# Side-chain changes in a minibinder against an N-acetyltransferase domain

The target was an N-acetyltransferase domain-containing protein. Its site comprised a glycine-rich loop leading into a helix, a neighbouring helix bearing an arginine, and a group of aromatic and aliphatic side chains.

Target sequence: MDMRDARTDSPAAHRLLTDYFTWRASEFPPAQGTYTISYPDPTAFVAPDGAFIVAVDDDDEPVGCGGIRRIPRDEAGRARFEVKHLWLAPDSRGKGLATAMMDELESRAREFGADVMVLDTHHTLTGAARLYASRSYLPVDAYNENPNATVWYRKDLGLSA

Starting minibinder, 73 residues: GLTPEDFEAMRQDPELLRRFLEDYLAKMGPKMTPALRAQAEKTLSLLKAGAKGAKEESQKFLNAFEADYAVNN

The two are predicted to dock like this:
């Protein structure tokens, strides 16, 4: 299992993102409307303002992805990076890859000077809730108007050890 | 794959979790990250021994294991 930088518009990333969006759209609660699909701008996910990674299995098959991007500082002037598009193909789950990907994304954010990590998700995504709680993310009030989101999280990264 | 109902069943039934872990580690252990595998092995060891702390460690493992079913917006 290996993690590689990728452009969000590369063939591997695009296919994974399409699978992710398709799955989210099919599971999205009808009462909340239609899932809004928005492919990420590749320029937002390049160092030092972001990163996008693709996980590949032992057969060199792309099996997961995730990214970070810089967003505006908070009211206290703290640098913020947002986690976006974390996705594992169904057959690659149960192996610890989500945690490994979050370790890498948080490490990249620290390298780029992040003080804070933020993300949005959906209350029906129980695996995501487990992942972020296990990593000391705390629920917060909405920091964006993403129509796909119902829950917002924040983690203060603090000083490096 | 595992459903939320499967995770809940394993949280409620230590013998079910023990049997699951024996099979899963035998088949998937080499493909797991070292951290998750170590946590699974620790949980299995405590369950086999009937040790104090097995319930707490089982909860920690299942939370970490279910986290790998994460999808973000």
């Amino acid at each position: 299992m290996d993690m590689r930088d990728a452009r969000t518009d590369s063939p591997a990333a695009h296919r994974l993102l399409t699978d992710y969006f398709t799955w989210r759209a099919s599971e999205f609660p009808p009462a909340q409307g239609t899932y809004t699909i928005s492919y990420p701008d590749p320029t937002a996910f390049v160092a030092p303002d972001g990163a996008f990674i693709v996980a590949v299995d032992d057969d060199d098959e792309p099996v997961g992805c995730g990214g970070i991007r810089r967003i505006p500082r908070d009211e206290a002037g703290r640098a913020r990076f947002e986690v976006k598009h974390l996705w594992l193909a169904p057959d690659s789950r149960g192996k610890g890859l989500a945690t490994a990907m979050m370790d890498e994304l948080e490490s990249r954010a620290r390298e780029f000077g992040a003080d804070v990590m933020v993300l949005d998700t959906h209350h029906t995504l129980t695996g995501a809730a487990r992942l972020y709680a296990s990593r000391s993310y705390l629920p917060v009030d909405a920091y964006n108007e993403n129509p796909n989101a119902t829950v917002w999280y924040r983690k203060d990264l603090g000083l490096s050890a | 794959g595992l459903t939320p109902e499967d995770f809940e069943a394993m949280r409620q039934d230590p013998e079910l979790l023990r049997r699951f872990l024996e099979d899963y580690l035998a088949k998937m252990g080499p493909k797991m990250t070292p951290a998750l595998r170590a946590q699974a092995e620790k949980t299995l060891s405590l369950l086999k021994a009937g040790a104090k702390g097995a319930k707490e460690e089982s909860q920690k493992f299942l939370n970490a294991f279910e986290a790998d079913y994460a999808v973000n917006n």

All structures, and all effects on binding, were computed rather than measured. Each variant was made from the best design so far, called the baseline, and compared with it.

1. Put simply, A67T was predicted to make the binder hold the target less tightly. Ala67, in binder helix 4, had rested against target Arg130 and Leu131, whereas the variant could not be placed reliably. A branched side chain may have suited this helical position poorly. The starting design remained the baseline.

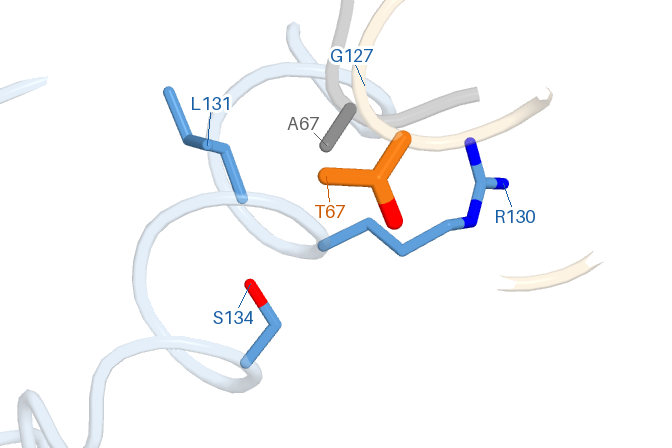
A67T beside target Arg130 and Leu131, with the old side chain gray, the new one orange and target residues blue. Here and below, any dashes link polar atoms that lie close in one sampled model; the discussion ignores those that don't recur across predictions.

2. The computed reading of L46Y+A67K was a probable loss of affinity, and the pair was dropped. Leu46, in binder helix 3, had made no steady target contact, and the variant had no dependable binding geometry. Lysine at position 67 would have brought bulk and positive charge near target Arg130, a plausible cause that could not be separated from L46Y.

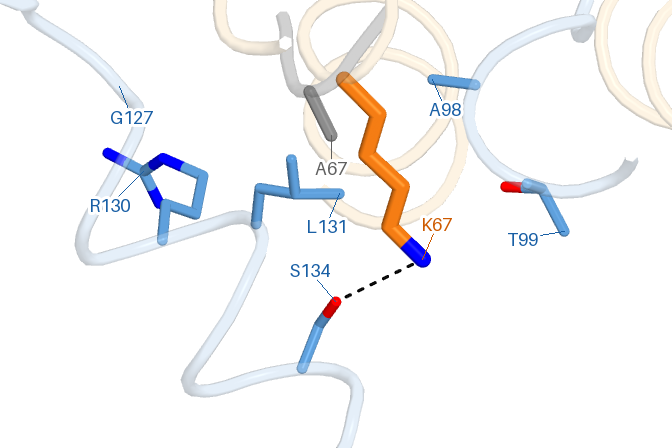
A67K with target Arg130, Leu131 and Ser134 among the surrounding residues.

3. D68V, applied to the baseline, yielded a far looser predicted binder and was discarded. Asp68, in binder helix 4, had hydrogen-bonded to the target backbone from Gly94 through Ala98. Backbone NH groups at the start of a helix make a natural seat for a carboxylate. The valine side chain could accept no such bonds, which probably explained why the variant found no convincing placement.

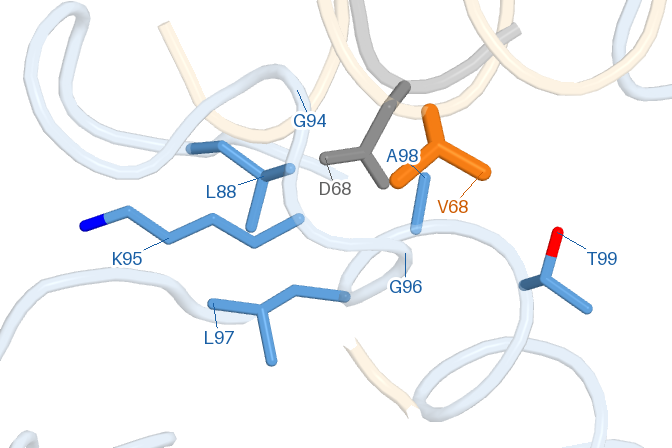
D68V, laid onto the earlier design's pose, beside target Leu88 and Gly94 through Thr99.

4. When M32W was applied, predicted binding fell sharply, so methionine stayed. Met32, in the binder loop between helices 2 and 3, had lain against target Lys95. The variant's position on the target was uncertain, but a rigid indole may have failed to fit where a flexible chain had sufficed.

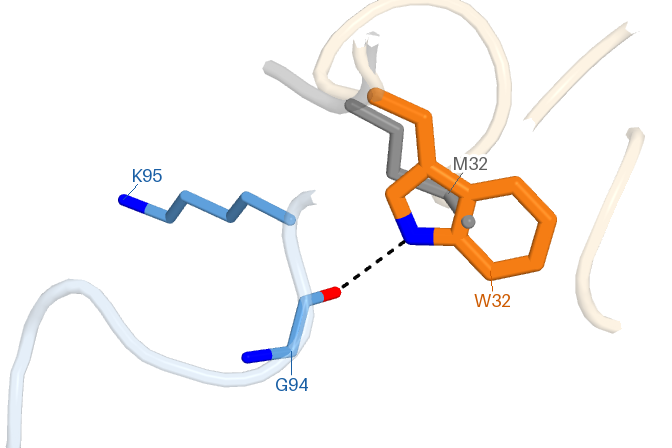
M32W beside target Gly94 and Lys95.

5. The N72H variant, modelled with the target, seemed a stronger binder and became the baseline. Asn72, in the binder's C-terminal tail, had hydrogen-bonded to target Tyr20 and the backbone of Val83 and Leu86. Histidine instead lay against target Trp23 and Trp87, suggesting that contact between rings was worth more here. Elsewhere, binder Pro4, Arg11 and Asp68 gained contact with target Thr126, Arg130 and Leu88, respectively, while helix 4 gave up some contacts with that arginine.

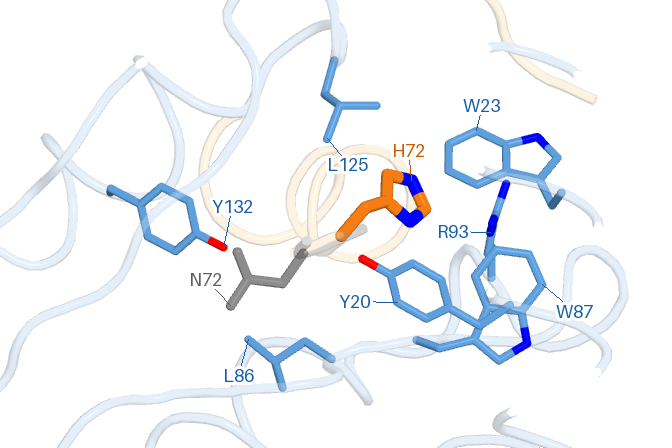
N72H among target Tyr20, Trp23, Leu86 and Trp87.

6. For H72V, the predicted verdict on binding was unfavorable, and histidine was kept. Valine still touched both target tryptophans and also reached target Tyr20 and Arg24, but binder Pro4 and Ala70 lost contact with target Thr126 and Leu131. Since histidine had outperformed both asparagine and valine, its flat ring seemed the useful feature.

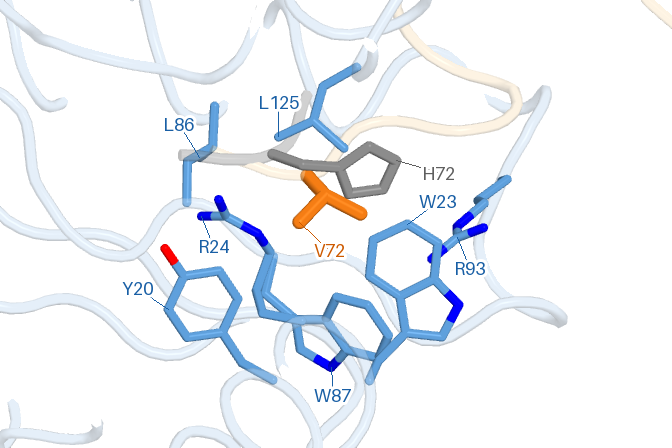
H72V among target Tyr20, Trp23, Arg24 and Trp87.

7. In short, R11W was predicted to tighten binding, and it was carried forward. Arg11, in binder helix 1, had held its positive charge close to target Arg130. Tryptophan kept the contact without the repulsion and offered an aromatic face, which generally suits arginine. Binder Glu8 also gained a salt bridge to target Arg130, and binder Asn63 met target Ser134. Any of these effects may have contributed.

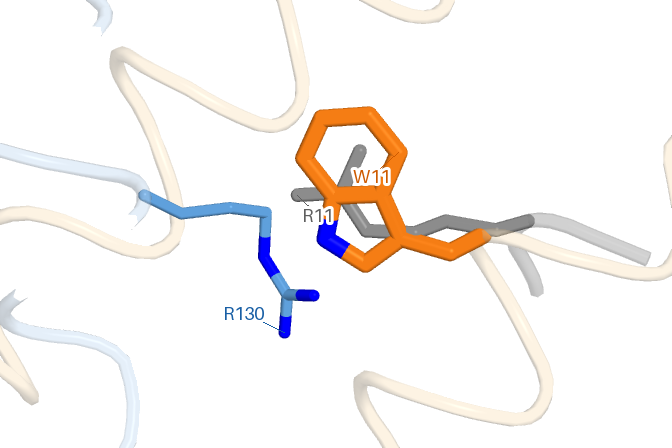
R11W beside target Arg130.

8. The computed reading of M10F was probably no real difference. Neither methionine nor phenylalanine at this position in binder helix 1 made steady contact with the target, although the next residue did. The baseline stood.

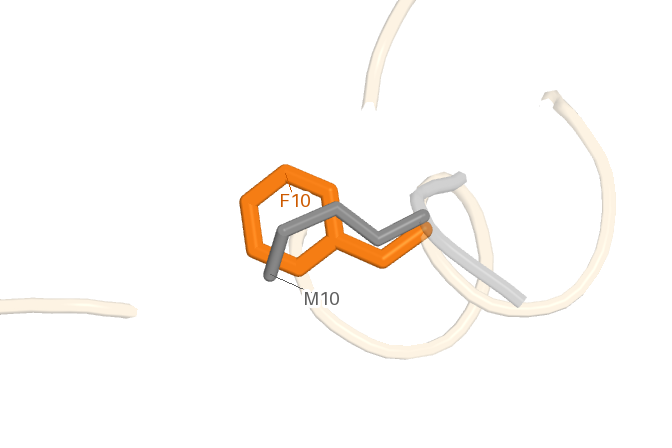
M10F, with no target residue close enough to be drawn.

9. L2P+K55E yielded a tighter predicted binder, and both changes entered the baseline. Neither position 2, near the binder's N terminus, nor position 55, in helix 4, touched the target steadily before or after. Binder Tyr69 gained a hydrogen bond to the backbone of target Gly94, but the contacts did not reveal how this arose or which change mattered.

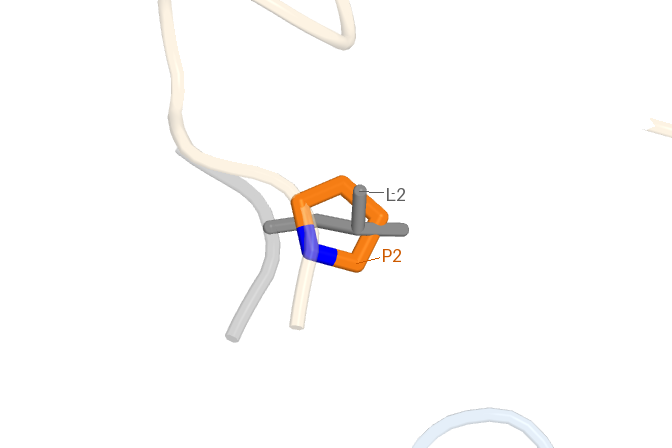
L2P, with no target residue near enough to appear.

10. When T33L was applied, predicted binding stayed about level, and threonine was retained. Either residue in this binder loop made a backbone-to-backbone hydrogen bond with target Lys95. Leucine gave up threonine's additional bond to that backbone and its contact with target Gly96, but leaned on target Met1, Lys95 and Leu97. Binder Tyr69 also lost its hydrogen bond. New nonpolar contact may have offset the polar losses.

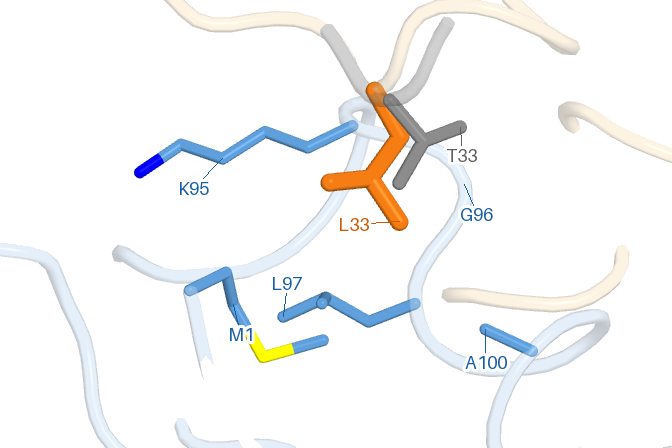
T33L beside target Met1, Lys95, Gly96 and Leu97.

11. The W11R+L36F variant, modelled in the complex, seemed a weaker binder and was set aside. Phe36, in binder helix 3, touched target Lys95 and Gly96 as leucine had, though binder Thr33 and Tyr69 lost hydrogen bonds to that loop. Arg11 restored the like-charge pairing with target Arg130. That reversal could have accounted for the loss, leaving the effect of L36F unknown.

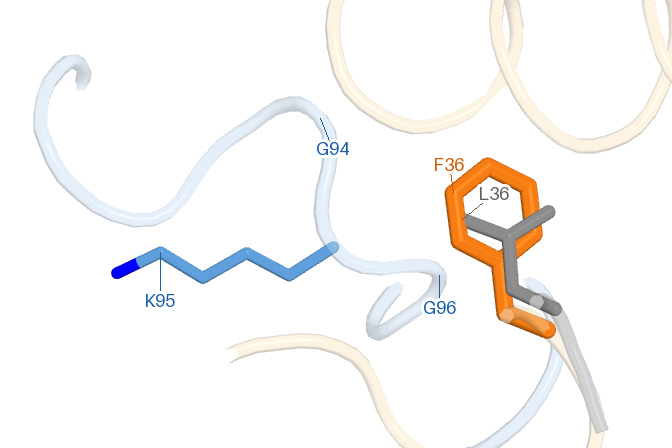
L36F beside target Gly94, Lys95 and Gly96.

12. For Y24F+D68E, the predicted verdict was strongly unfavorable, and neither change was kept. Tyr24, in binder helix 2, had hydrogen-bonded to the backbone of target Gly94, in the loop that held binder Asp68. Phenylalanine lacked the hydroxyl, and glutamate carried the same charge on a longer chain. No reliable complex emerged, and either change might have spoiled the fit.

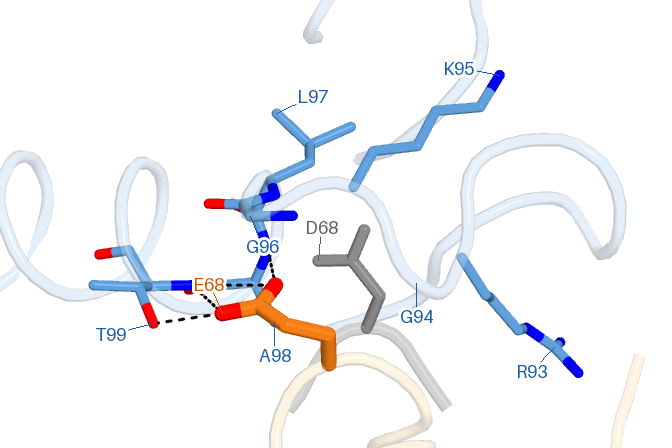
D68E beside target Arg93 through Thr99.

13. Put simply, F65N was predicted to make the binder hold far less tightly, and it was rejected. Phe65, in binder helix 4, had covered target Gly94, which asparagine scarcely reached. Glycine leaves its backbone open to a broad ring, and the small amide probably could not replace that surface.

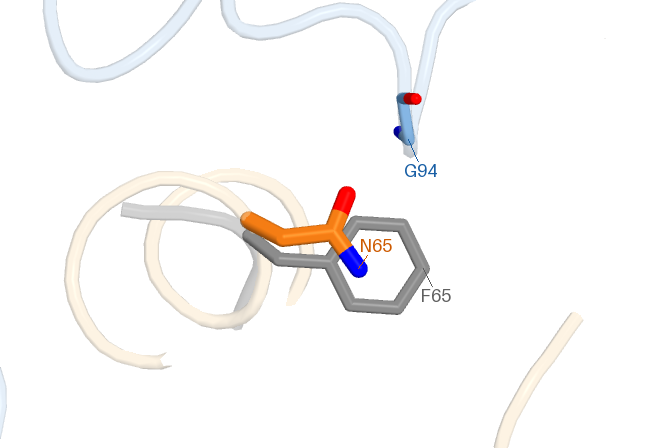
F65N beside target Gly94.

14. The computed reading of Q12K+A38E was probably unchanged affinity, so the baseline stood. These positions, in binder helices 1 and 3, had no lasting target contact in either form. The new charges apparently lay too far from the site to matter.

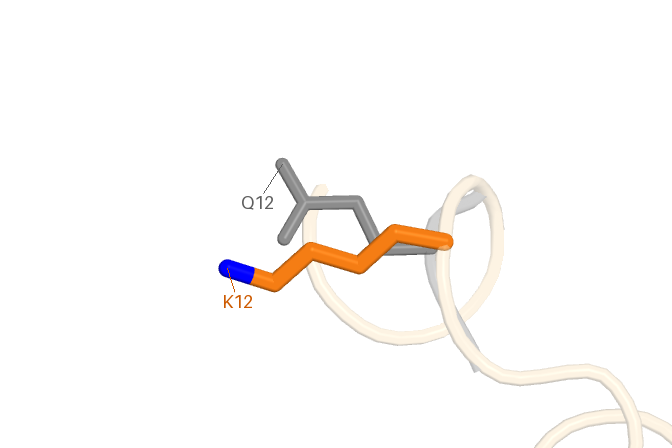
Q12K, with no target residue within drawing distance.

15. A70F, applied to the baseline, yielded a looser predicted binder and was not adopted. Ala70, in binder helix 4, had fitted against target Gly127 and Leu131. Phenylalanine kept only the glycine contact, and binder Pro4 parted from target Thr126. Binder Asn73 gained hydrogen bonds to the target backbone, but these apparently did not compensate for a ring too large for its place.

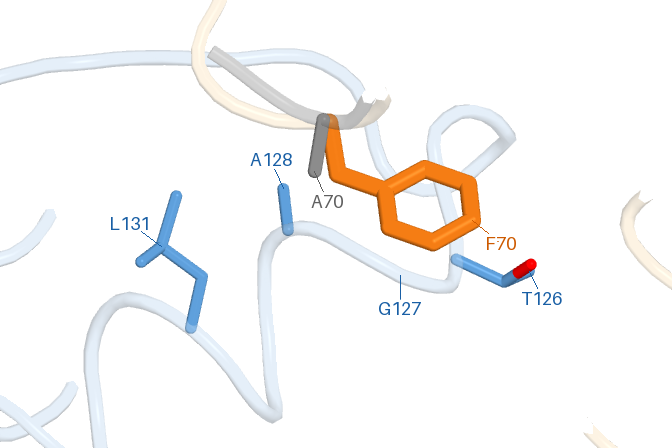
A70F beside target Thr126, Gly127, Ala128 and Leu131.

16. When L36Q was applied, predicted binding dropped steeply, so leucine stayed. Glutamine still touched target Lys95 and Gly96, while binder Tyr69 lost its bond to target Gly94 and binder Val71 lost contact with target Met102. These shifts did not fully explain so large a loss. Leucine may have given the interface nonpolar support that an amide could not.

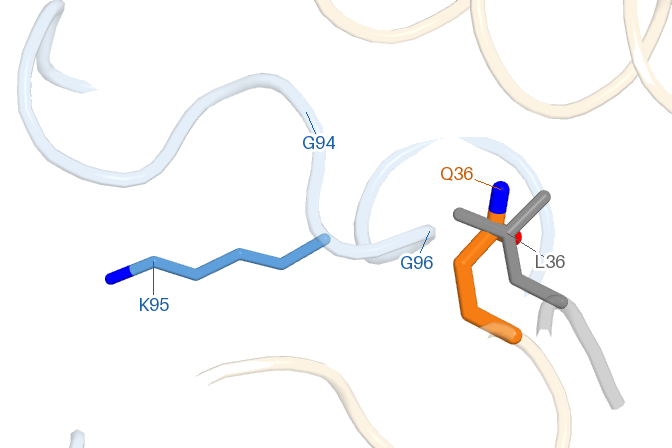
L36Q beside target Gly94, Lys95 and Gly96.

17. The N63D+F65Y variant, modelled with the target, seemed a weaker binder and was dropped. Both positions in binder helix 4 kept their partners, target Ser134 and Gly94, respectively. Binder Met28 gained contact with target Lys95, while binder Val71 lost target Met102. Added polarity at the interface may have been costly, but neither change was tested alone.

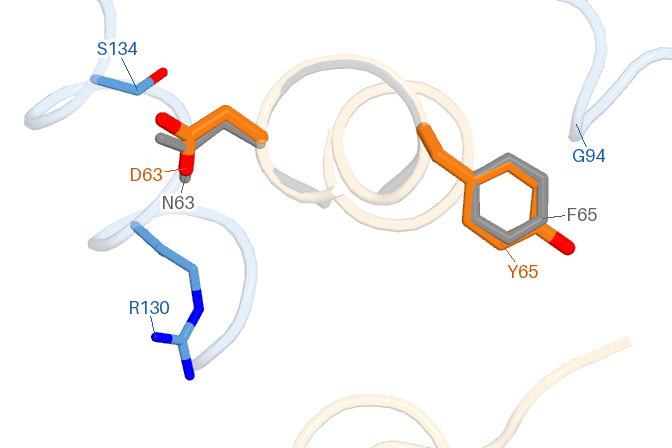
N63D+F65Y with target Gly94, Arg130 and Ser134.

18. For M28W, the predicted verdict was unfavorable, and methionine remained. Met28, in binder helix 2, had only grazed target Lys95, and tryptophan did no more despite its size. Binder Tyr69 lost its bond to target Gly94 as binder Asn73 gained one to the backbone of target Asp120. This exchange left the cause unclear.

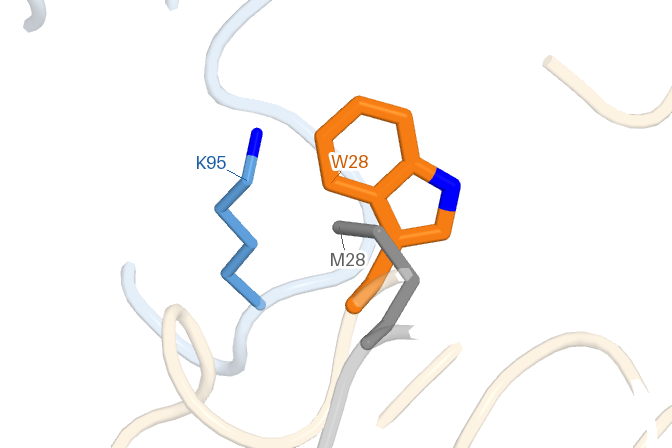
M28W beside target Lys95.

The best design was variant 9, which carried L2P+R11W+K55E+N72H. It was predicted to bind far better than the starting design, and its interface was modelled with confidence.

Final sequence: GPTPEDFEAMWQDPELLRRFLEDYLAKMGPKMTPALRAQAEKTLSLLKAGAKGAEEESQKFLNAFEADYAVHN

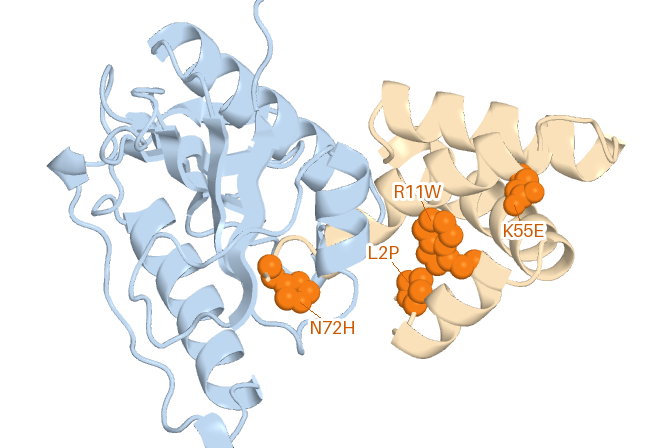
The final complex, with the target pale blue, the binder pale orange and side chains that differ from the start as orange spheres.

The predictions favored a close fit around target Gly94 through Ala98. At its centre was the short carboxylate of binder Asp68, accompanied by aromatic Phe65, nonpolar Leu36 and flexible Met32. Binder Tyr24, Thr33 and Tyr69 added hydrogen bonds to the target backbone, although position 33 also accepted leucine. Beyond that loop, the models preferred histidine at binder position 72 against target Trp23 and Trp87, and tryptophan at position 11 against target Arg130, with binder Glu8 and Glu66 supplying opposite charge. Binder Pro2 and Glu55 were favored as a pair, for reasons unresolved.

The predictions argued against removing the carboxylate at binder position 68, putting amides at 36 or 65, enlarging the alanines at 67 or 70, introducing tryptophan at 28 or 32, and placing positive charge beside target Arg130.